# Building a Nanobody Interface on a Phage gp10 Protein

The target was an HK97 gp10 family phage protein from Limosilactobacillus, possibly one domain of it. The binder was a nanobody, numbered here straight along its chain. Both the complexes and the binding outcomes were computed from models; nothing was measured.

Target sequence: MSKNFVKLEGITELSNGLKDRTHMSDVKAIVKQNGAELQSKAQDNMDQAYTKGYSTGATKRSTSVRIADRGLTAIVGPHTKYFSYLEYGTRFMDAKPTLGPALTYQALRFVDQLNRLFM

Starting nanobody: QVQLVESGGGLVQAGGSLRLSCAASGFTSGYYYTHWYRQAPGKEREWVAAISDSGSDTHYADSVKGRFTISRDNAKNTVYLQMNSLKPEDTAVYYCNVLYLTGEGRIRFYWGQGTQVTVSS

Predicted complex (target, then binder):
């Protein structure tokens, strides 16, 4: 996995253990929705963390959502070459985490929605 | 790595009680829900109950509401299923299950090996 990207990876084991195709379409919908929300949350965090103005727009605008694995995975992250320095810092610059905290927030919602789907 | 071990199953007469345990180990980060499922011979695995990692949010299948209680002891990293007023239709292998969030944002399902509950009439 690239340092620029995080994944909300859907449920291979549930699809293997479940025969109900209607649940599979609901899983794919949850993945797509949570991918979009993760992108939005990361972009909001970038607006708050990147206060210098000259770098906020490029990283935010480059942040994409890609759906993979036949709808079971959402891949989210920016495409700028300098994102890792912003996220993790350097010896000379403090970290400004945005994508990591967004993932932590969104993964809770993702897990909750998946758990409730099968209750 | 991540291991779930169920225990507490056995043979009991209808109307009786059992307490199942699901002991978890090997987690490096939190998981958010622990579930109990059961599978009777010739049937698909069915969901029974769930509890959040804090223990404050519990859910039950309609067929067990009022008879089964799910709880947890976070000091022991163990989830319990107290089964009262057992009926022959509760006979099944009971499995615990967790969704585990890995450090790279991946969600995995883990299952225990199961514990047999047999309710005789």
């Amino acid at each position: 996995m690239s340092k620029n990207f995080v994944k909300l990876e859907g449920i291979t084991e549930l699809s293997n253990g479940l025969k109900d195709r209607t649940h599979m379409s609901d899983v794919k919908a949850i993945v797509k929705q949570n991918g979009a929300e993760l992108q939005s949350k990361a972009q909001d965090n970038m607006d708050q963390a990147y206060t210098k103005g000259y770098s906020t727009g490029a990283t935010k605008r480059s942040t994409s959502v890609r759906i993979a694995d036949r709808g079971l995975t959402a891949i989210v992250g920016p495409h700028t070459k300098y994102f890792s320095y912003l996220e993790y810092g350097t010896r000379f610059m403090d970290a400004k985490p945005t994508l990591g905290p967004a993932l932590t927030y969104q993964a809770l919602r993702f897990v909750d929605q998946l758990n409730r789907l099968f209750m | 790595q991540v291991q779930l071990v169920e225990s507490g199953g056995g043979l009991v007469q209808a109307g009786g009680s059992l307490r199942l345990s699901c002991a978890a180990s090997g987690f490096t980060s939190g998981y958010y829900y622990t579930h109990w499922y059961r599978q009777a011979p010739g049937k698909e695995r069915e969901w029974v109950a769930a509890i959040s990692d804090s223990g404050s949010d519990t859910h039950y299948a309609d067929s067990v509401k009022g008879r089964f209680t799910i709880s947890r002891d976070n000091a022991k990293n163990t989830v319990y299923l107290q089964m009262n007023s057992l009926k022959p239709e509760d006979t099944a292998v009971y499995y615990c299950n967790v969704l585990y969030l890995t450090g790279e944002g991946r969600i995995r399902f883990y299952w225990g090996q199961g514990t047999q509950v047999t309710v005789s009439s």

In the starting model, the nanobody sat against target helices carrying Ala107, Phe110, Val111 and Asn115, beside a strand with Lys7 and Glu9. From the first binding loop, CDR1, Tyr32 packed on Val111, while Tyr33 and His35 lay on Asn115 and Met119, with His35 also hydrogen-bonding to Asn115. From the third, CDR3, Leu99 met Asn115, Leu101 met Ala107, Ile107 covered Phe110 and Val111, and Phe109 touched Ile11. Arg106 formed a salt bridge with Glu9, although Lys7, of like charge, was close. Trp47 and His59 added contacts to Met119. This was the first baseline.

## Step 1: Y32E/F109S

The first step made two changes, Y32E in CDR1 and F109S in CDR3, and brought a predicted loss. The baseline stayed as it was. Tyr32 had rested on the target's Val111 and Phe109 on its Ile11; the variant's own placement was too uncertain to read new contacts. An acid facing valine and a small polar group facing isoleucine both seem poor exchanges, but the pair cannot be separated.

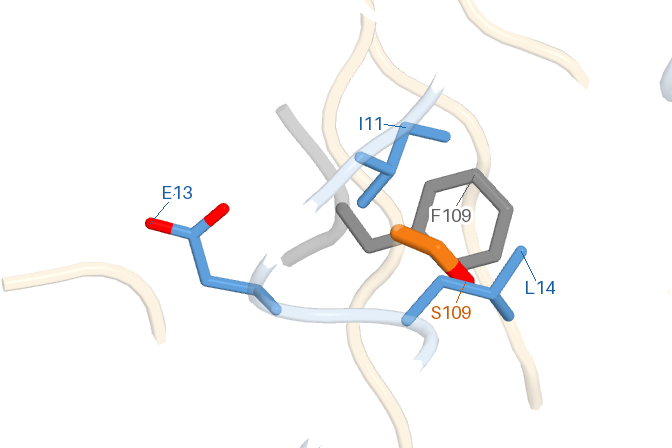
Close-up of F109S, with the old side chain in gray, the new one in orange, and target residues Ile11, Glu13 and Leu14 in blue. The close-ups each come from a single predicted structure, whose polar contacts are dashed; the text counts only contacts that most of the models share.

## Step 2: Y33Q/L99N

With Y33Q and L99N together, predicted binding was weaker, so neither change was kept. Tyr33 had packed on the target's Asn115 and Met119, and Leu99 on Asn115. Again the model gave no dependable new pose. Both changes put polar amides where an aromatic ring and a greasy side chain had been, which probably cost packing. How the loss divided between them is unknown.

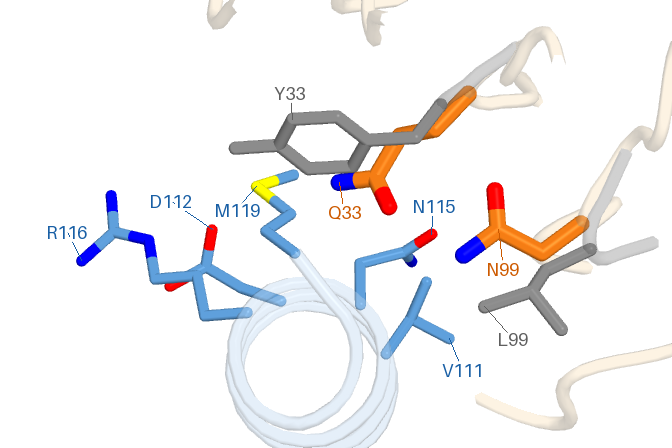
Close-up of Y33Q and L99N laid onto the earlier design's pose, with target residues Val111, Asp112, Asn115, Arg116 and Met119.

## Step 3: Y32W

Y32W, a single change in CDR1, left predicted binding about level, and the baseline kept its tyrosine. Tyr32 had packed on the target's Val111, whereas Trp32 held no lasting contact with the target. Losing that contact without a predicted penalty suggests that it had contributed little.

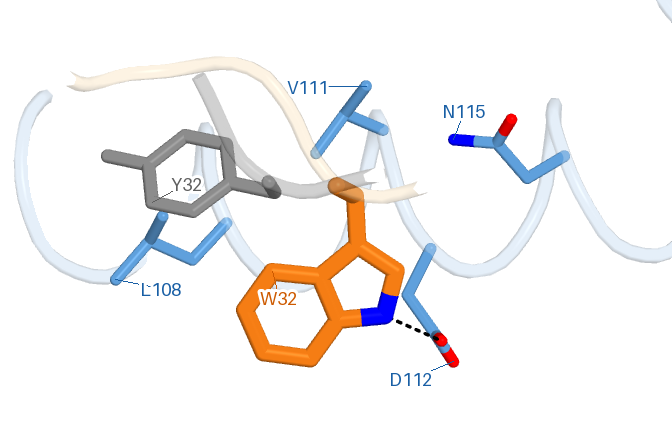
Close-up of Y32W, with target residues Leu108, Val111, Asp112 and Asn115.

## Step 4: I107V

I107V, which trimmed one carbon from a CDR3 side chain, gave a predicted gain and entered the baseline. Ile107 had packed on the target's Phe110 and Val111. Val107 kept both and added Leu114, while its backbone hydrogen-bonded to the backbone of Glu9. The binder's Gly105 gained a backbone hydrogen bond to Glu9 as well. The smaller side chain may have let the loop settle closer to the strand.

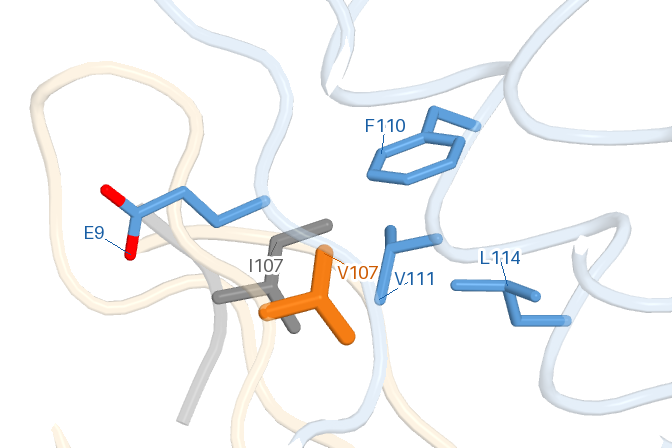
Close-up of I107V, with target residues Glu9, Phe110, Val111 and Leu114.

## Step 5: S29F/F109N

S29F in CDR1 and F109N in CDR3 together made no clear predicted difference, and the baseline was unchanged. Residue 29 had no steady target contact before or after. In the current baseline Phe109 packed on the target's Ile11, Leu14 and Phe118; Asn109 kept Ile11 and met Glu13 instead. Leu101 also gained contact with Leu108, which may have offset some of the lost apolar packing.

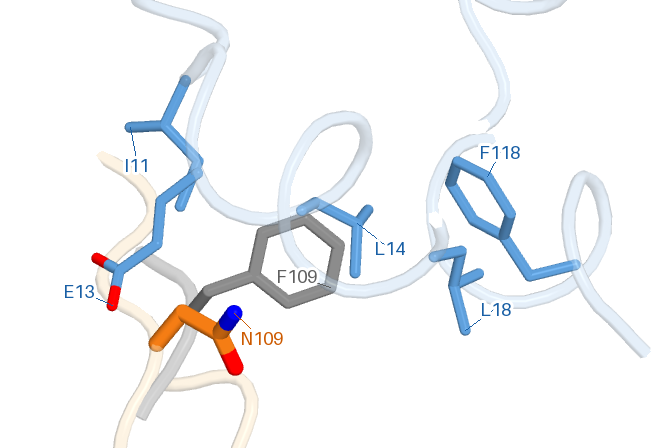
Close-up of F109N, with target residues Ile11, Glu13, Leu14, Leu18 and Phe118.

## Step 6: E104R

E104R reversed a charge in CDR3, and predicted binding was stronger. Arg104 became part of the baseline. The contacts do not explain why: Glu104 had only grazed the target's Lys7 and Leu103, and Arg104 only grazed Lys7. Placing a positive charge near a lysine would not ordinarily look helpful, so the gain is best noted without a cause.

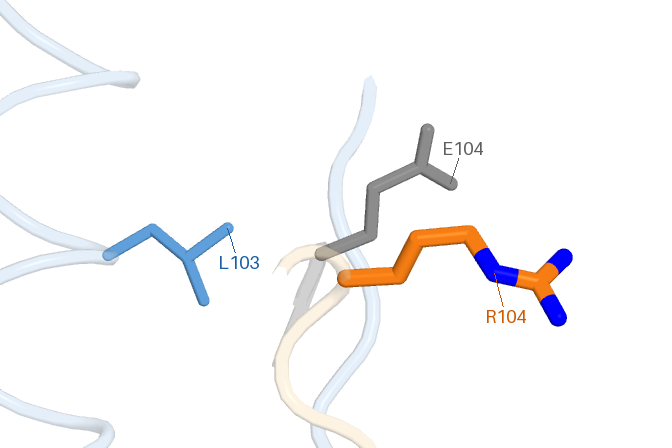
Close-up of E104R, with target residue Leu103.

## Step 7: Y31K

Next came Y31K in CDR1, a predicted gain that was carried into the baseline. Tyr31 had made no steady target contact; Lys31 packed on Leu108 and Val111. Nearby, Tyr33 gave up a hydrogen bond to Arg116 and packing on Met119, but gained packing on Val111 and a hydrogen bond to Asp112. Tyr37 gained a hydrogen bond to the backbone of Phe118, while Arg45 lost a backbone one with Gly17. Lysine's long carbon chain plausibly suited the two apolar residues while leaving its charge free to face water.

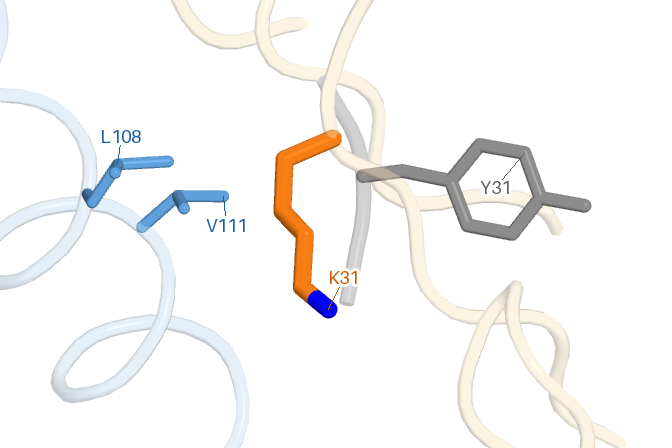
Close-up of Y31K, with target residues Leu108 and Val111.

## Step 8: Y33H

Y33H, alone in CDR1, brought a large predicted loss, and Tyr33 stayed. In the baseline it packed on the target's Val111, Asp112 and Asn115 and hydrogen-bonded to Asp112. The histidine variant had no reliable pose, so its contacts cannot be listed. Histidine is smaller and more polar, and probably could not replace tyrosine's combination of packing and hydrogen bonding.

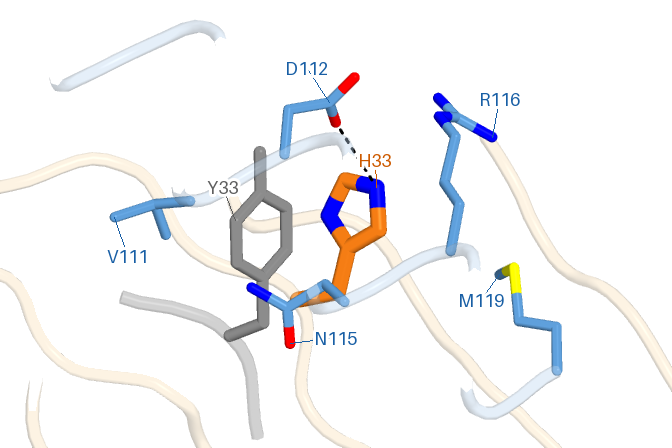
Close-up of Y33H, with target residues Val111, Asp112, Asn115, Arg116 and Met119.

## Step 9: L101S/R108L

Two CDR3 changes, L101S and R108L, made predicted binding much weaker together, and the baseline kept both original residues. Leu101 had packed on the target's Ala107, Leu108 and Val111; Ser101 kept only Val111. Arg108 had packed on and formed a salt bridge with Glu13, and Leu108 of the binder held nothing steady. Tyr33 and Leu99 also left Val111, despite new contacts elsewhere, including a salt bridge from Asp57 to Arg116. Lost apolar packing and lost charge pairing are both likely causes, in unknown shares.

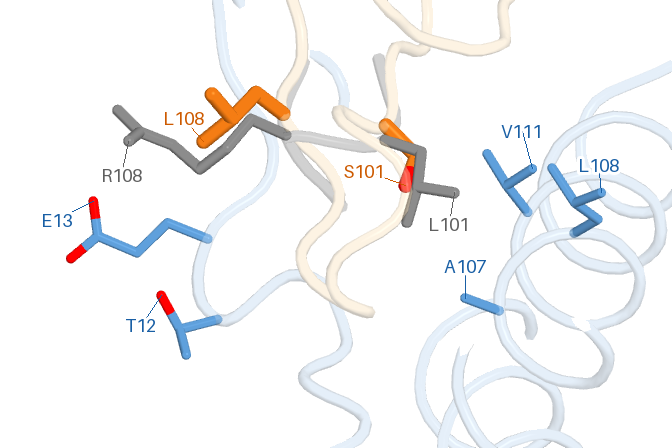
Close-up of L101S and R108L, with target residues Thr12, Glu13, Ala107, Leu108 and Val111.

## Step 10: R106Y

A predicted loss followed R106Y in CDR3, and Arg106 remained in the baseline. Arg106 had both packed on the target's Glu9 and paired with its charge. Tyr106 still packed there, but an uncharged side chain could not form the salt bridge. That missing attraction is the simplest explanation for the weaker prediction.

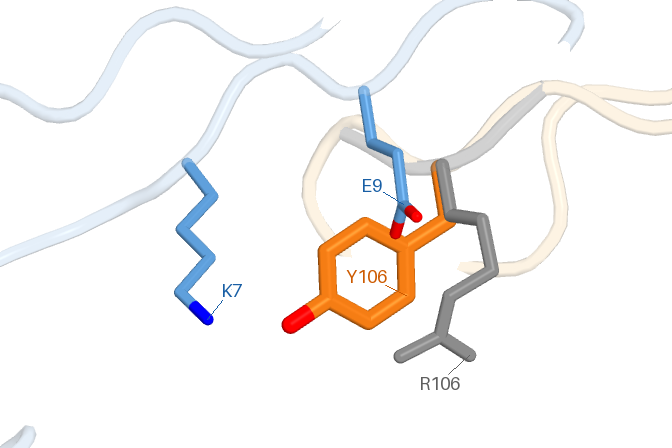
Close-up of R106Y, with target residues Lys7 and Glu9.

## Step 11: V107L/F109R

V107L and F109R, both in CDR3, produced a large predicted loss, and neither was adopted. Leu107 lost Val107's backbone hydrogen bond with Glu9 and its packing on Phe110, though it reached Ile11. Arg109 gave up Phe118 for Leu14 while keeping Ile11. Lys31 and Leu99 also lost packing on Val111, and Leu99 on Leu114. A larger side chain at 107 and a charge at 109 may each have disturbed the fit; the step does not say which mattered more.

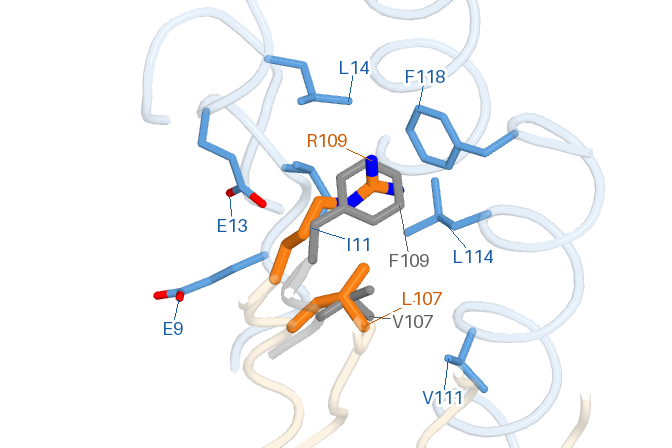
Close-up of V107L and F109R, with target residues Glu9, Ile11, Glu13, Leu14, Val111, Leu114 and Phe118.

## Step 12: G105Q

G105Q, a single change in CDR3, was predicted to bind far more weakly, so the glycine stayed. The backbone hydrogen bond with the target's Glu9 survived, and Gln105 even packed on Leu103. Yet Lys31, Tyr33 and Leu99 all lost their packing on Val111, while Tyr33 moved onto Met119. The added bulk probably shifted the nanobody away from its better fit around Val111.

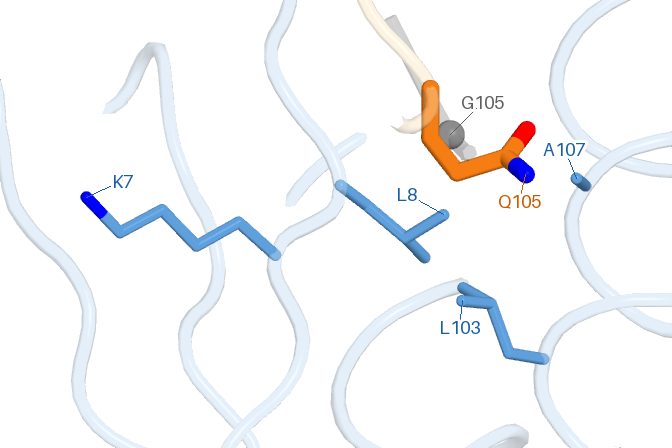
Close-up of G105Q, with target residues Lys7, Leu8, Leu103 and Ala107.

## Step 13: K31W

K31W returned an aromatic residue to position 31, and predicted binding was weaker; Lys31 was retained. Lys31 had packed on Leu108 and Val111, but Trp31 held no steady contact. Tyr33 lost Val111 and its hydrogen bond to Asp112, turning to Arg116 and Met119, and Tyr37 lost its bond to the backbone of Phe118. A new salt bridge from Asp57 to Arg116 did not make up the difference. The flexible lysine chain appears to suit this spot better than a bulky, rigid ring.

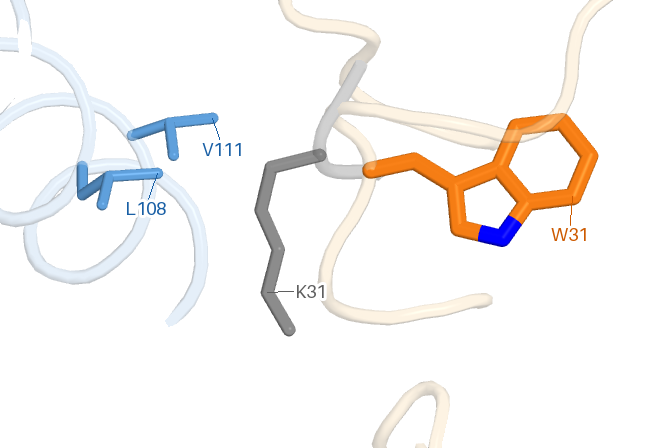
Close-up of K31W, with target residues Leu108 and Val111.

## Step 14: F109K

F109K tested a positive charge at 109 by itself, with a large predicted loss. Phe109 stayed in the baseline, where it packed on the target's Ile11 and Phe118. No trustworthy pose emerged for the lysine variant. A charged group is likely costly where the neighbors offer mainly apolar surface.

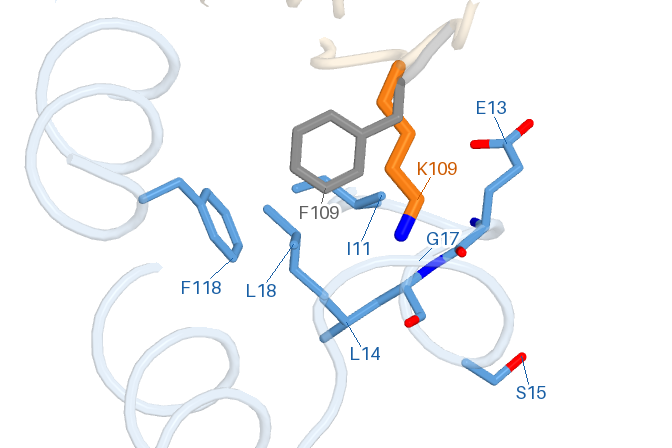
Close-up of F109K laid onto the earlier design's pose, with target residues Ile11, Glu13, Leu14, Ser15, Gly17, Leu18 and Phe118.

## Step 15: H35K/F109M

H35K in CDR1 and F109M in CDR3 together gave a predicted gain, and both joined the baseline. His35 had hydrogen-bonded to Asn115 and packed on Met119; Lys35 kept both contacts and added a hydrogen bond to Asn115's backbone. Met109 held Ile11 and Phe118 and added Leu18, although Lys31 lost Val111. Lysine's reach and methionine's flexible, apolar chain both fit the result, but the credit is shared.

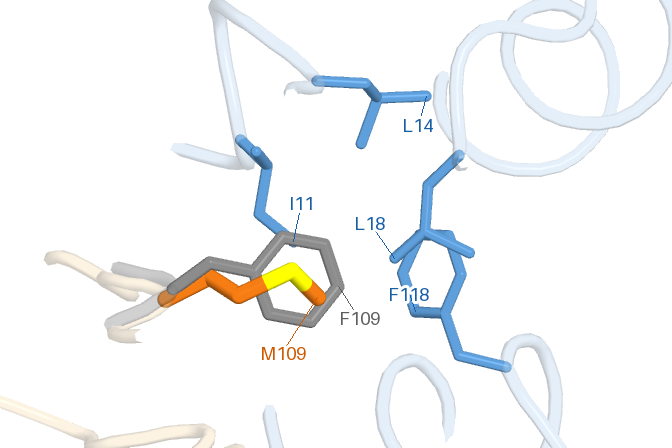
Close-up of F109M, with target residues Ile11, Leu14, Leu18 and Phe118.

## Step 16: Y32S

Y32S removed a whole aromatic ring from CDR1, yet predicted binding was essentially unchanged. The baseline kept Tyr32. Neither tyrosine nor serine had a steady target contact in this setting, so the flat result is unsurprising: little was there to lose.

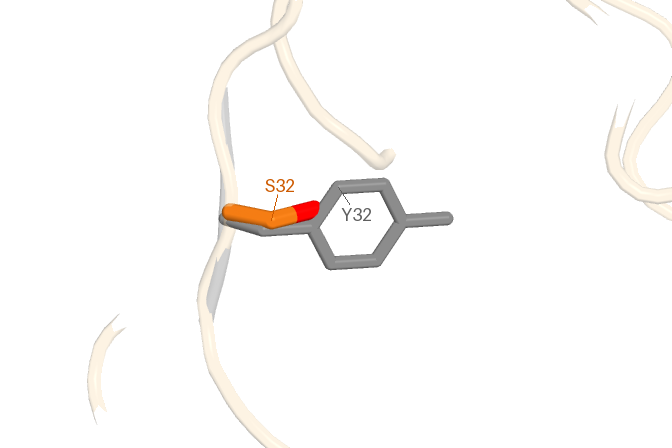
Close-up of Y32S, where no target residue lies close enough to be drawn.

## Step 17: K35N

K35N shortened the CDR1 side chain at 35 and brought a large predicted loss, leaving Lys35 in place. Asn35 kept a hydrogen bond to the target's Asn115 but lost the one to that residue's backbone, along with packing on Met119. Tyr37 also lost its hydrogen bond to the backbone of Phe118. Asparagine is probably too short to cover what lysine had reached.

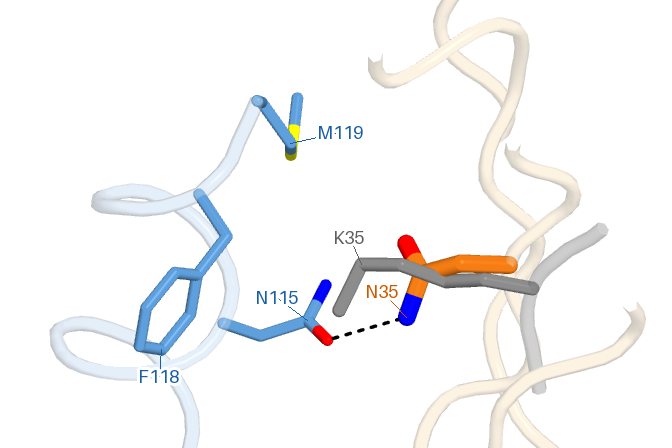
Close-up of K35N, with target residues Asn115, Phe118 and Met119.

## The design that emerged

The best design was the baseline from step 15, carrying Y31K, H35K, E104R, I107V and F109M. Its predicted gain over the start was large, and its modelled interface was confident.

Best nanobody: QVQLVESGGGLVQAGGSLRLSCAASGFTSGKYYTKWYRQAPGKEREWVAAISDSGSDTHYADSVKGRFTISRDNAKNTVYLQMNSLKPEDTAVYYCNVLYLTGRGRVRMYWGQGTQVTVSS

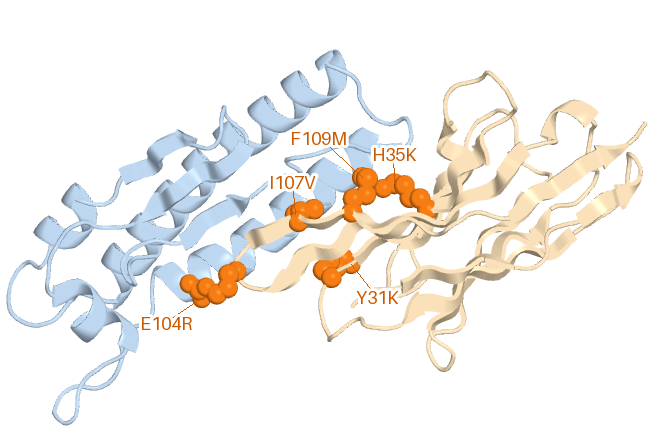
The whole final complex, with the target in pale blue, the binder in pale orange, and the side chains that differ from the start as orange spheres.

## What this target wants from a binder

The predictions favor a nanobody that covers the apolar helix surface around Val111 and anchors itself at the edges with polar contacts. Tyr33 is central in CDR1, packing there and hydrogen-bonding to Asp112; histidine was a poor substitute. Position 31 favored lysine over tyrosine or tryptophan. Position 35 favored a long lysine over asparagine, while its advantage over histidine was seen only alongside F109M. Position 32 tolerated tryptophan and serine, so it is a weak place to seek gains.

In CDR3, valine suited 107 better than isoleucine, and leucine also fared badly, though only beside F109R. Gly105 should stay small, and Arg106 should keep its charge for Glu9. Leucine at 99 and 101 supplies apolar packing, and Arg108 can pair with Glu13, but the evidence for these three comes from paired changes. At 109, a flexible apolar side chain such as methionine looks suitable, again with shared credit; lysine is best avoided, and asparagine was roughly neutral when paired with S29F. Arginine at 104 was favored for reasons the contacts do not reveal.

The broad advice is to match apolar side chains to the helix surface, place charge where Glu9 or Glu13 can answer it, and avoid bulk where the CDR3 backbone runs close to the target.